Nanobody design against Shewanella DsrE

A loop proline, with binder side chains gathered around it, was the landmark of this site on the sulfur reduction protein DsrE from Shewanella. All structures and changes in binding described here were computed, and none was measured in the lab.

Target sequence: MKQIAVIFRTAPHRNGKAREGLEFALLAANLDQQVSLIFLDEGIFNLLAAQQPELIGNKDYIASFKAVDFYDIEPVLVAEEALAKFSLTQADLLYPASVSNAASIQQHLQSVDEVLVF

Starting nanobody: QVQLVESGGGLVQAGGSLRLSCAASGSTNIARVMGWYRQAPGKQREVVATSYLLGGPAYADSVKGRFTISRDNDKNTVDLQMNNLKPEDTADYYCRAIFIGSGGRRVSYWGQGTQVTVSS

This is the structural model for those sequences.
């Protein structure tokens, strides 16, 4: 079983990268890999839109995001620096994630077998 | 420490009904996510139904229309009403709850499971 970290750096709109990252994460988890999710930069907006398809204009994305709970995908991390940059807190997130500092995220990334960025 | 206790499993004839219940104790916070999973022998664990604090429930395709999830936020309980049961629903059923703890940390807890057997 490989440990795979999937990093989301882009918002859930227009370019399809967030959808690609989520689809990859679900595929990897379905193939019995240990998947973690990390939200950095504008990627944190994916955690605001997870339960509100109208905000991202794509119902398939929301259905896919709810599928994260179909698997044991852990940890789910969000960068405290990114939240602060956009004046957001844990309470603003519609999908629960651990608020983590840069050092903790770096340590996690050093512990996994593969890292993919979207 | 949070503990999840499931109840309501048992043996039932095909076409019958069961109601599973799960209570989370040891936390004053409301769980952000509570759900039911199942695992049949020799198969991977799968989600059955999930209740989100913010948003509507989600169901596996195989149980839509037969199973209904409901939660009580004040008691941190989640129930699964299972109607029109089929032999294929035979499995160990597990409760899961996700909380936000101190420091904004996401923490996931699992129950010990309750067995559901549906005889034909």
């Amino acid at each position: 079983m490989k440990q795979i970290a999937v990093i989301f750096r882009t918002a859930p709109h227009r370019n399809g990268k967030a959808r690609e990252g989520l689809e990859f994460a679900l595929l990897a988890a379905n193939l019995d890999q240990q998947v973690s999710l990390i939200f950095l930069d504008e990627g944190i907006f994916n955690l605001l839109a997870a339960q509100q398809p109208e905000l991202i204009g794509n119902k398939d994305y929301i259905a896919s995001f709810k599928a994260v709970d179909f698997y044991d995908i852990e940890p789910v991390l969000v960068a405290e620096e990114a939240l602060a940059k956009f004046s957001l807190t844990q309470a603003d997130l519609l999908y629960p994630a651990s608020v983590s500092n840069a050092a903790s995220i770096q340590q996690h990334l050093q512990s996994v077998d593969e890292v993919l960025v979207f | 420490q949070v503990q999840l206790v499931e109840s309501g499993g048992g043996l039932v004839q095909a076409g019958g009904s069961l109601r599973l219940s799960c209570a989370a104790s040891g936390s004053t916070n409301i769980a952000r996510v509570m759900g039911w999973y199942r695992q049949a022998p020799g198969k991977q664990r799968e989600v059955v139904a999930t209740s989100y604090l913010l948003g509507g429930p989600a169901y596996a395709d195989s149980v839509k229309g037969r199973f209904t999830i409901s939660r009580d936020n004040d008691k941190n309980t989640v129930d699964l009403q299972m109607n029109n049961l089929k032999p294929e629903d035979t499995a160990d059923y597990y409760c899961r709850a996700i909380f936000i703890g101190s420091g904004g940390r996401r923490v996931s807890y699992w129950g010990q499971g309750t067995q559901v057997t549906v005889s034909s």

Numbering is sequential along each chain, without an antibody scheme. In the starting model, binder Arg32, Val33 and Ile98 rested on that proline, target Pro96. From CDR2, Tyr52 hydrogen-bonded to target Asp69, while CDR3's Arg106 lay along target Tyr95 to Ser98 and paired with Glu74. Each design altered the binder of the best design so far.

1. Valine in place of Ile100 and threonine in place of Arg105, both in CDR3, reduced predicted affinity. Ile100 had packed against target Gln90, while Arg105 only grazed Ser98. The variant could not be docked reliably, so neither change could be singled out.

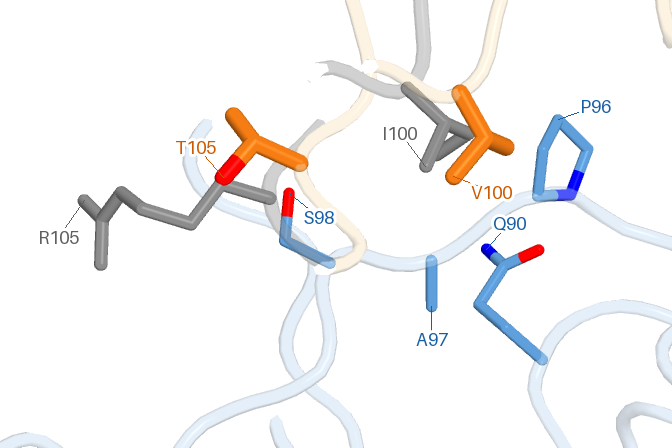
Valine at 100 and threonine at 105 near target Gln90 and Pro96 to Ser98, with old side chains gray, new ones orange and target residues blue. These views use one predicted model apiece and draw its polar contacts as dashes; only those that persist from model to model count as bonds in the text.

2. Against the starting design, leucine in place of Ile100 lost on predicted affinity. No dependable binding pose emerged. Leucine is as large as isoleucine but branches farther from the backbone, which suggested that shape mattered beside target Gln90.

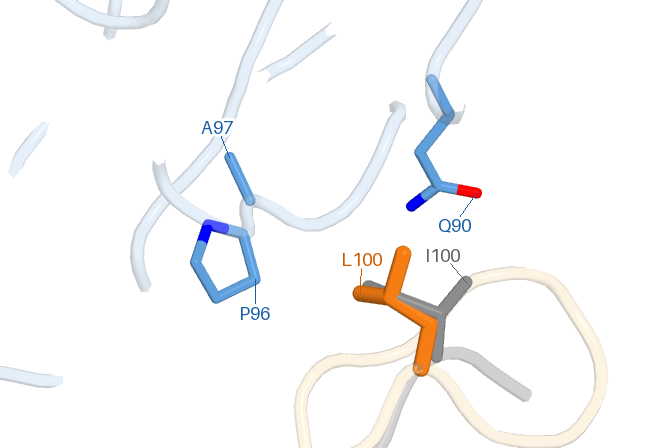
Leucine at 100 with target Gln90, Pro96 and Ala97.

3. With isoleucine in place of Val33 in CDR1 and leucine in place of Gly55 in CDR2, predicted binding was enhanced. Ile33 stayed on target Pro96. Leu55 packed against target Leu94 and Tyr95, where glycine had made no lasting contact, plausibly burying more nonpolar surface. Binder Arg106 also gained a salt bridge to target Asp69. Both changes were kept.

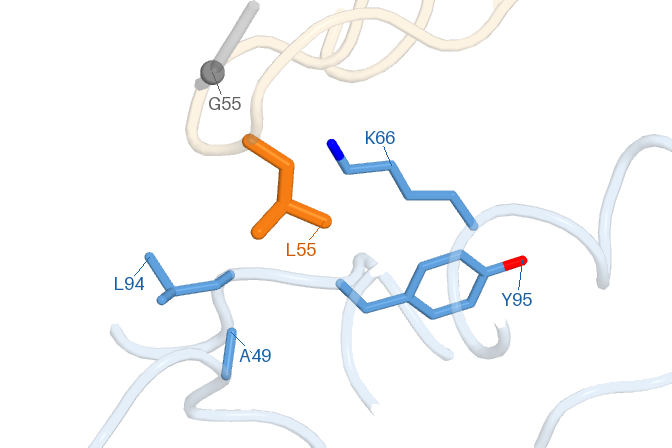
Leucine at 55 with target Ala49, Lys66, Leu94 and Tyr95.

4. Once lysine was introduced in place of Ile33 and phenylalanine in place of Tyr52, the nanobody became a much weaker binder in the model. Its placement was uncertain. Lysine may have put a charge against nonpolar target Pro96, and phenylalanine lacked the hydroxyl through which Tyr52 had bonded to Asp69 and the Lys66 backbone.

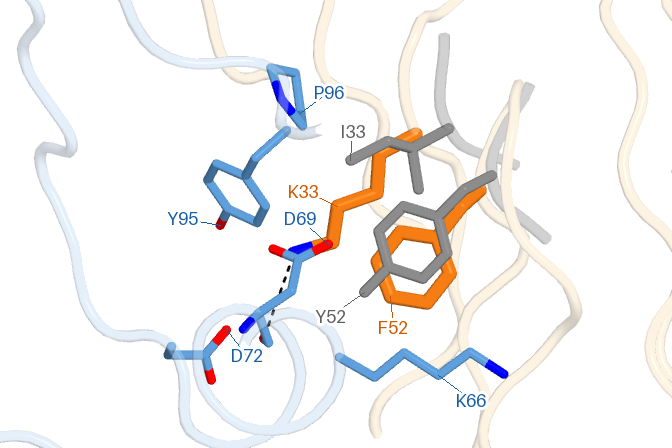
Phenylalanine at 52 and lysine at 33 with target Lys66, Asp69, Asp72, Tyr95 and Pro96.

5. As a result of phenylalanine in place of Tyr52, valine in place of Ile100 and valine in place of Gly103, computed affinity fell sharply. Phe52 still packed on target Lys66 and Tyr95, but the tyrosine's hydrogen bonds were gone. In CDR3, Val100 stayed against target Gln90 and Val103 merely brushed Val99. The missing hydroxyl was a likely cost, though it was not isolated.

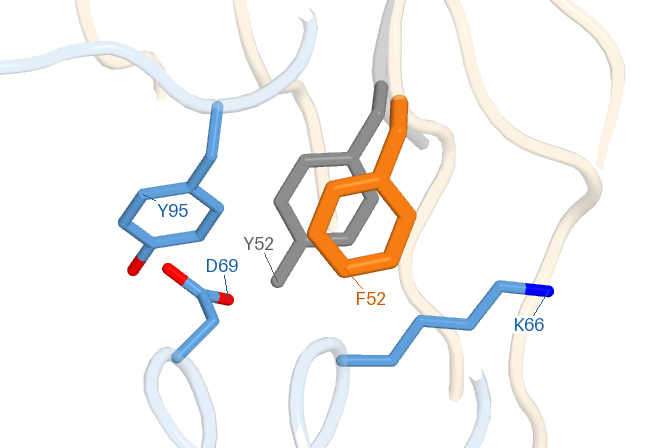
Phenylalanine at 52 with target Lys66, Asp69 and Tyr95.

6. Phenylalanine in place of Ala58 in CDR2 was about neutral for predicted affinity. Alanine had touched target Lys66 and Phe70, whereas the ring touched only Lys66. The extra bulk apparently fitted without adding anything useful, and alanine stayed.

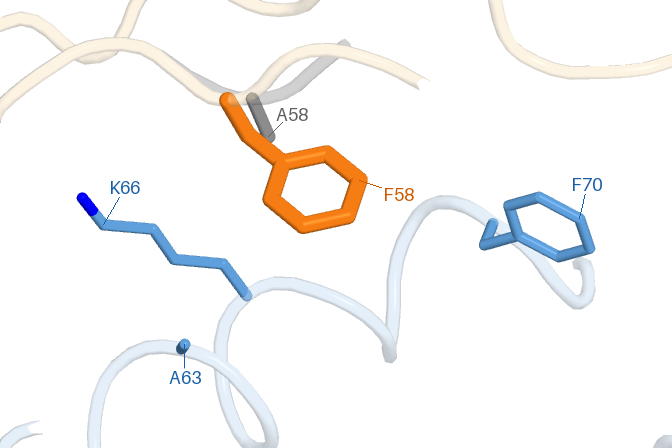
Phenylalanine at 58 with target Ala63, Lys66 and Phe70.

7. Against the best design so far, phenylalanine in place of Thr50 with tyrosine in place of Arg106 lost heavily on predicted affinity. The model settled on no convincing pose. Thr50, in CDR2, had scarcely reached target Phe70, but Arg106 had paired with Asp69 and hydrogen-bonded to Tyr95. An uncharged ring could not reproduce that salt bridge.

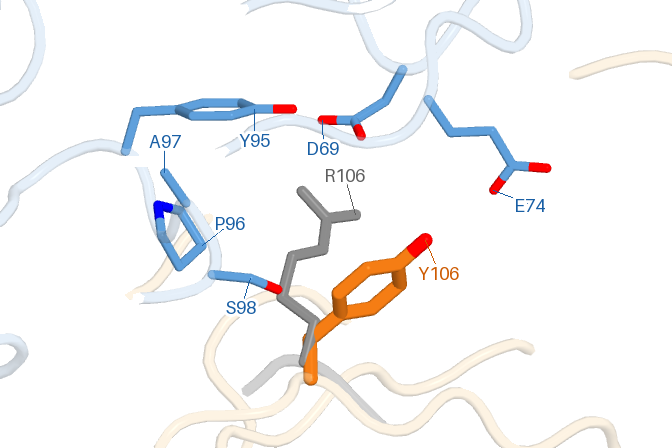
Tyrosine at 106, overlaid on the earlier pose, with target Asp69, Glu74 and Tyr95 to Ser98.

8. With phenylalanine in place of Leu54, aspartate in place of Leu55 and methionine in place of Arg106, modelled binding was greatly reduced. No pose was trustworthy. Both leucines had packed on target Leu94, a poor neighbour for aspartate's charge, and methionine offered no positive charge to Asp69. Any of the changes could have contributed.

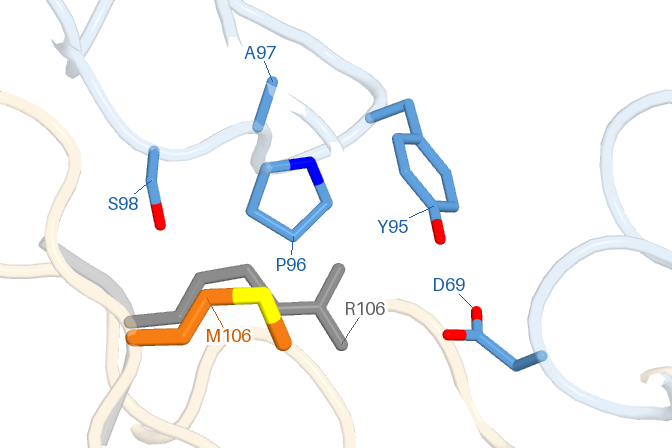
Methionine at 106, overlaid on the earlier pose, with target Asp69 and Tyr95 to Ser98.

9. Once lysine was introduced in place of Leu54 and glutamate in place of Pro57, the nanobody became a tighter binder in the model. Lys54 kept the packing on target Leu94 and added a hydrogen bond to the Ala91 backbone, as suits a long nonpolar stem ending in an amine. The Glu57 backbone bonded to target Lys66, which proline had hardly touched. Both changes were carried forward.

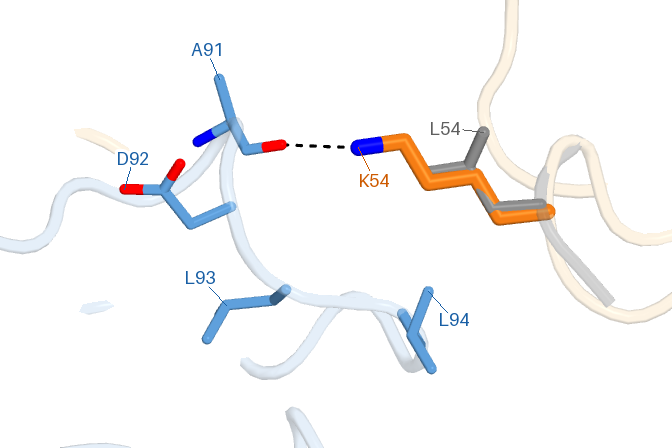
Lysine at 54 with target Ala91 to Leu94.

10. As a result of threonine in place of Gly101 in CDR3, predicted affinity increased. Neither residue held a contact with the target, but binder Ile100 now reached target Pro96, and binder Arg32 and Tyr37 gained hydrogen bonds to the target backbone. Threonine, being less flexible than glycine, may have steadied the loop. It was kept.

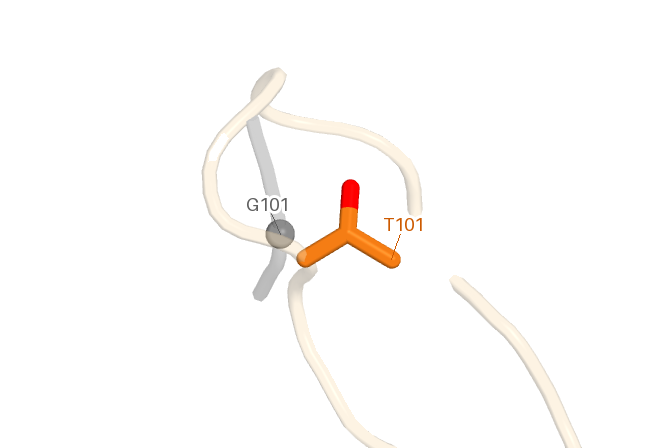
Threonine at 101, with no target residue close enough to draw.

11. Glutamate in place of Ser108 in CDR3 reduced predicted affinity. Neither side chain engaged the target. Elsewhere, binder Tyr37 lost its bond to the target Asp69 backbone while binder Arg96 gained a salt bridge to that residue, so the contacts gave no clear explanation.

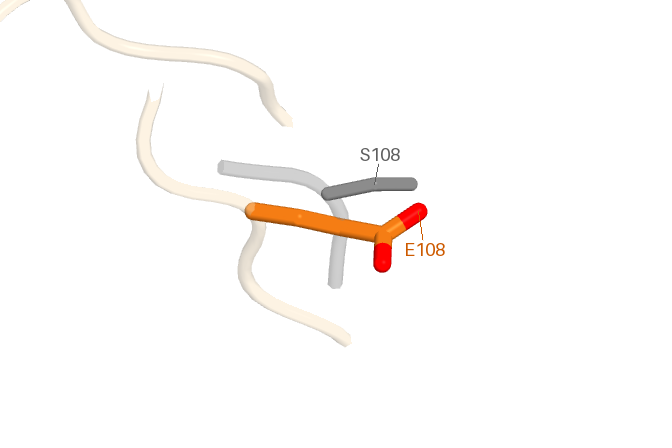
Glutamate at 108, with no target residue close enough to draw.

12. Against the best design so far, methionine in place of Tyr52 with glycine in place of Tyr59 lost on predicted affinity. Met52 preserved packing on target Lys66 and Tyr95 but gave up the hydrogen bonds to Lys66 and Asp69, again suggesting that packing alone was insufficient. Position 59 had little contact either way, although glycine could have loosened CDR2.

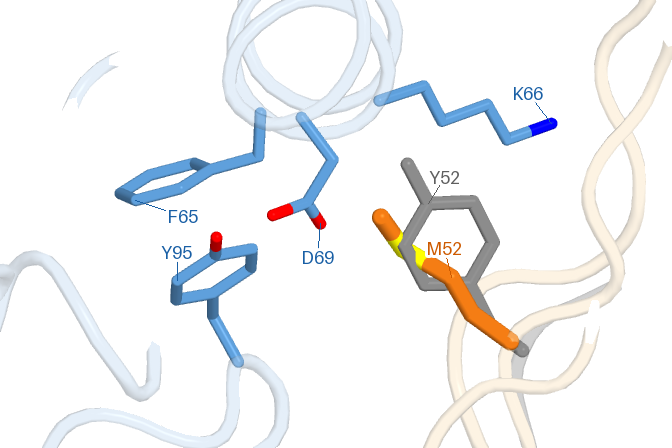
Methionine at 52 with target Phe65, Lys66, Asp69 and Tyr95.

13. With methionine in place of Leu55 and proline in place of Glu57, predicted binding was essentially unaltered. Met55 kept target Ala50 and Leu94 and traded packing on Tyr95 for Lys66. Pro57 lost the backbone bond to target Lys66, but binder Gly56 picked one up, perhaps compensating. Neither change was retained.

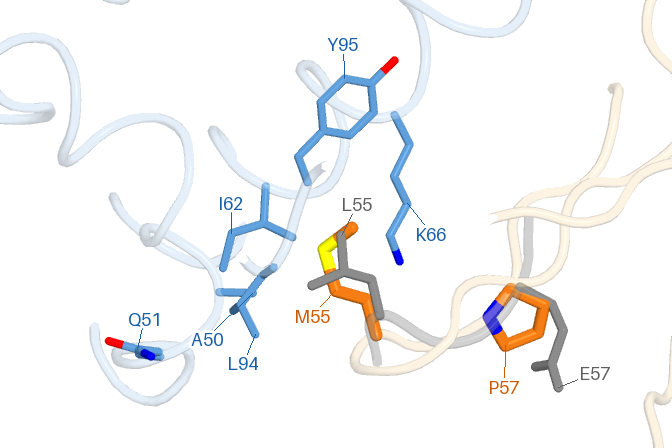
Methionine at 55 and proline at 57 with target Ala50, Gln51, Ile62, Lys66, Leu94 and Tyr95.

14. Once glutamate was introduced in place of Tyr52 and tryptophan in place of Leu55, the nanobody became a far weaker binder in the model. Trp55 spread onto target Ile62 and Phe65, but Glu52 lost the tyrosine's hold on Lys66, Asp69 and Tyr95. Repulsion from Asp69 was a plausible cause, though the bulky tryptophan may have contributed.

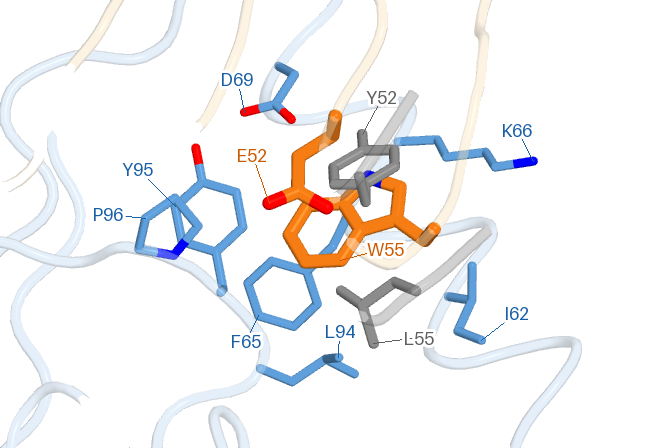
Tryptophan at 55 and glutamate at 52 with target Ile62, Phe65, Lys66, Asp69 and Leu94 to Pro96.

15. As a result of leucine in place of Ala58, leucine in place of Gly104 and glutamate in place of Ser108, computed affinity increased. Leu58 packed on target Lys66, which alanine by then only skimmed. In CDR3, Leu104 lost glycine's bond to target Gln90 but kept the backbone pairing with Val99 and added packing on it. Glu108 made no steady contact and had been unfavorable alone, so the leucines probably supplied the gain. All three were kept.

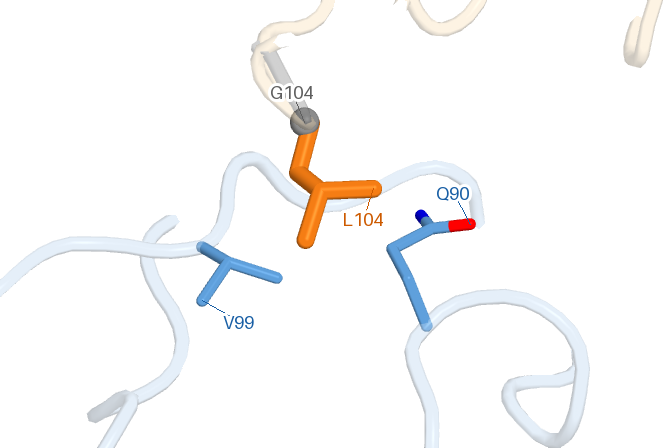
Leucine at 104 with target Gln90 and Val99.

16. Valine in place of Ile100 with histidine in place of Arg106 greatly reduced predicted affinity. The complex could not be modelled with confidence. Ile100 had spanned target Gln90 and Pro96, and Arg106 had linked Asp69 to Tyr95, Pro96 and Ser98. Both replacements were shorter, and histidine is mostly uncharged, so either may have fallen short.

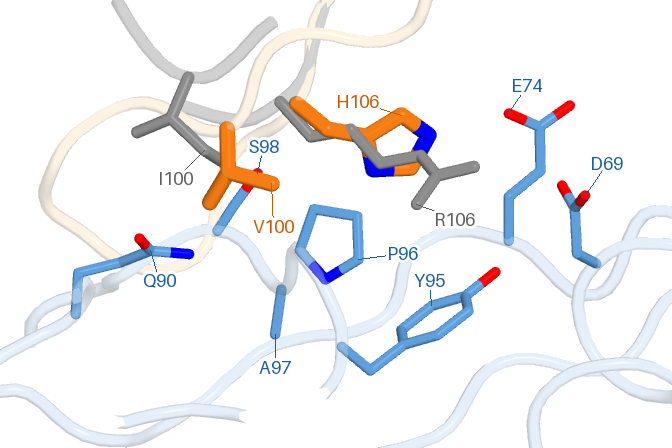
Histidine at 106 and valine at 100, overlaid on the earlier pose, with target Asp69, Glu74, Gln90 and Tyr95 to Ser98.

17. Against the best design so far, leucine in place of Lys54 with glycine in place of Leu55 lost badly on predicted affinity. No reliable pose was found. These reversions removed the amine that had bonded to the target Ala91 and Leu93 backbone, along with the side chain that had packed among Ile62, Phe65, Lys66 and Leu94.

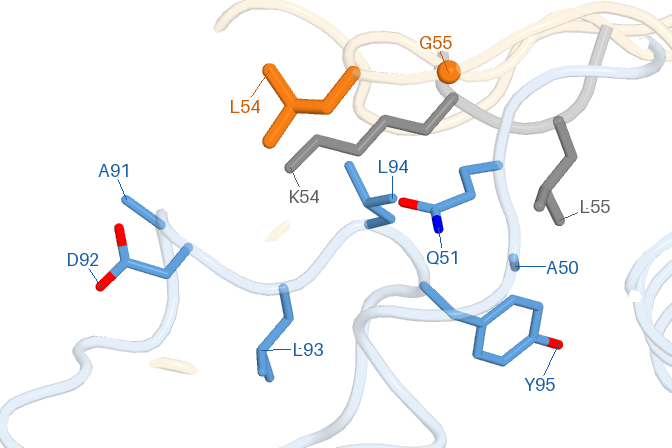
Leucine at 54 and glycine at 55 with target Ala50, Gln51 and Ala91 to Tyr95.

Design 15 was the best overall, with a confidently modelled interface and far better predicted binding than the start. It carried Ile33, Lys54, Leu55, Glu57, Leu58, Thr101, Leu104 and Glu108.

Final sequence: QVQLVESGGGLVQAGGSLRLSCAASGSTNIARIMGWYRQAPGKQREVVATSYLKLGELYADSVKGRFTISRDNDKNTVDLQMNNLKPEDTADYYCRAIFITSGLRRVEYWGQGTQVTVSS

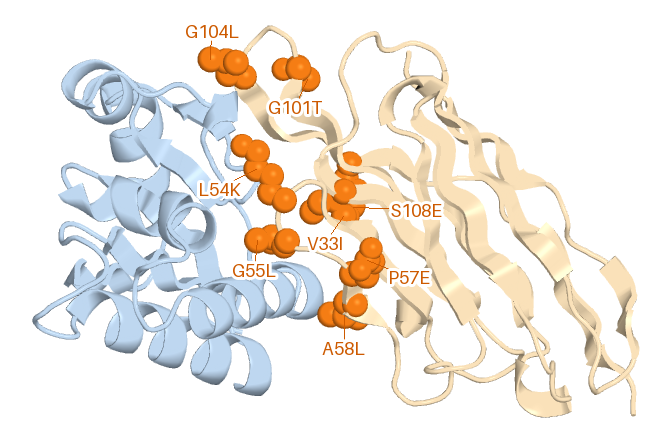
The final complex, with the target pale blue, the binder pale orange and side chains that differ from the start as orange spheres.

The predictions favored a binder that met target Asp69 with a tyrosine hydroxyl at 52 and an arginine at 106, and covered target Pro96 with isoleucines at 33, 98 and 100. They also favored leucine or perhaps methionine at 55 against target Leu94, lysine at 54 reaching the nearby backbone, leucines at 58 and 104 against target Lys66 and Val99, and threonine over glycine at 101. Most of these preferences were inferred from combined changes. The changes to avoid were replacing Tyr52, Ile100 or Arg106, and putting a charge at 33 or 55, since every design that did so was predicted to bind more weakly.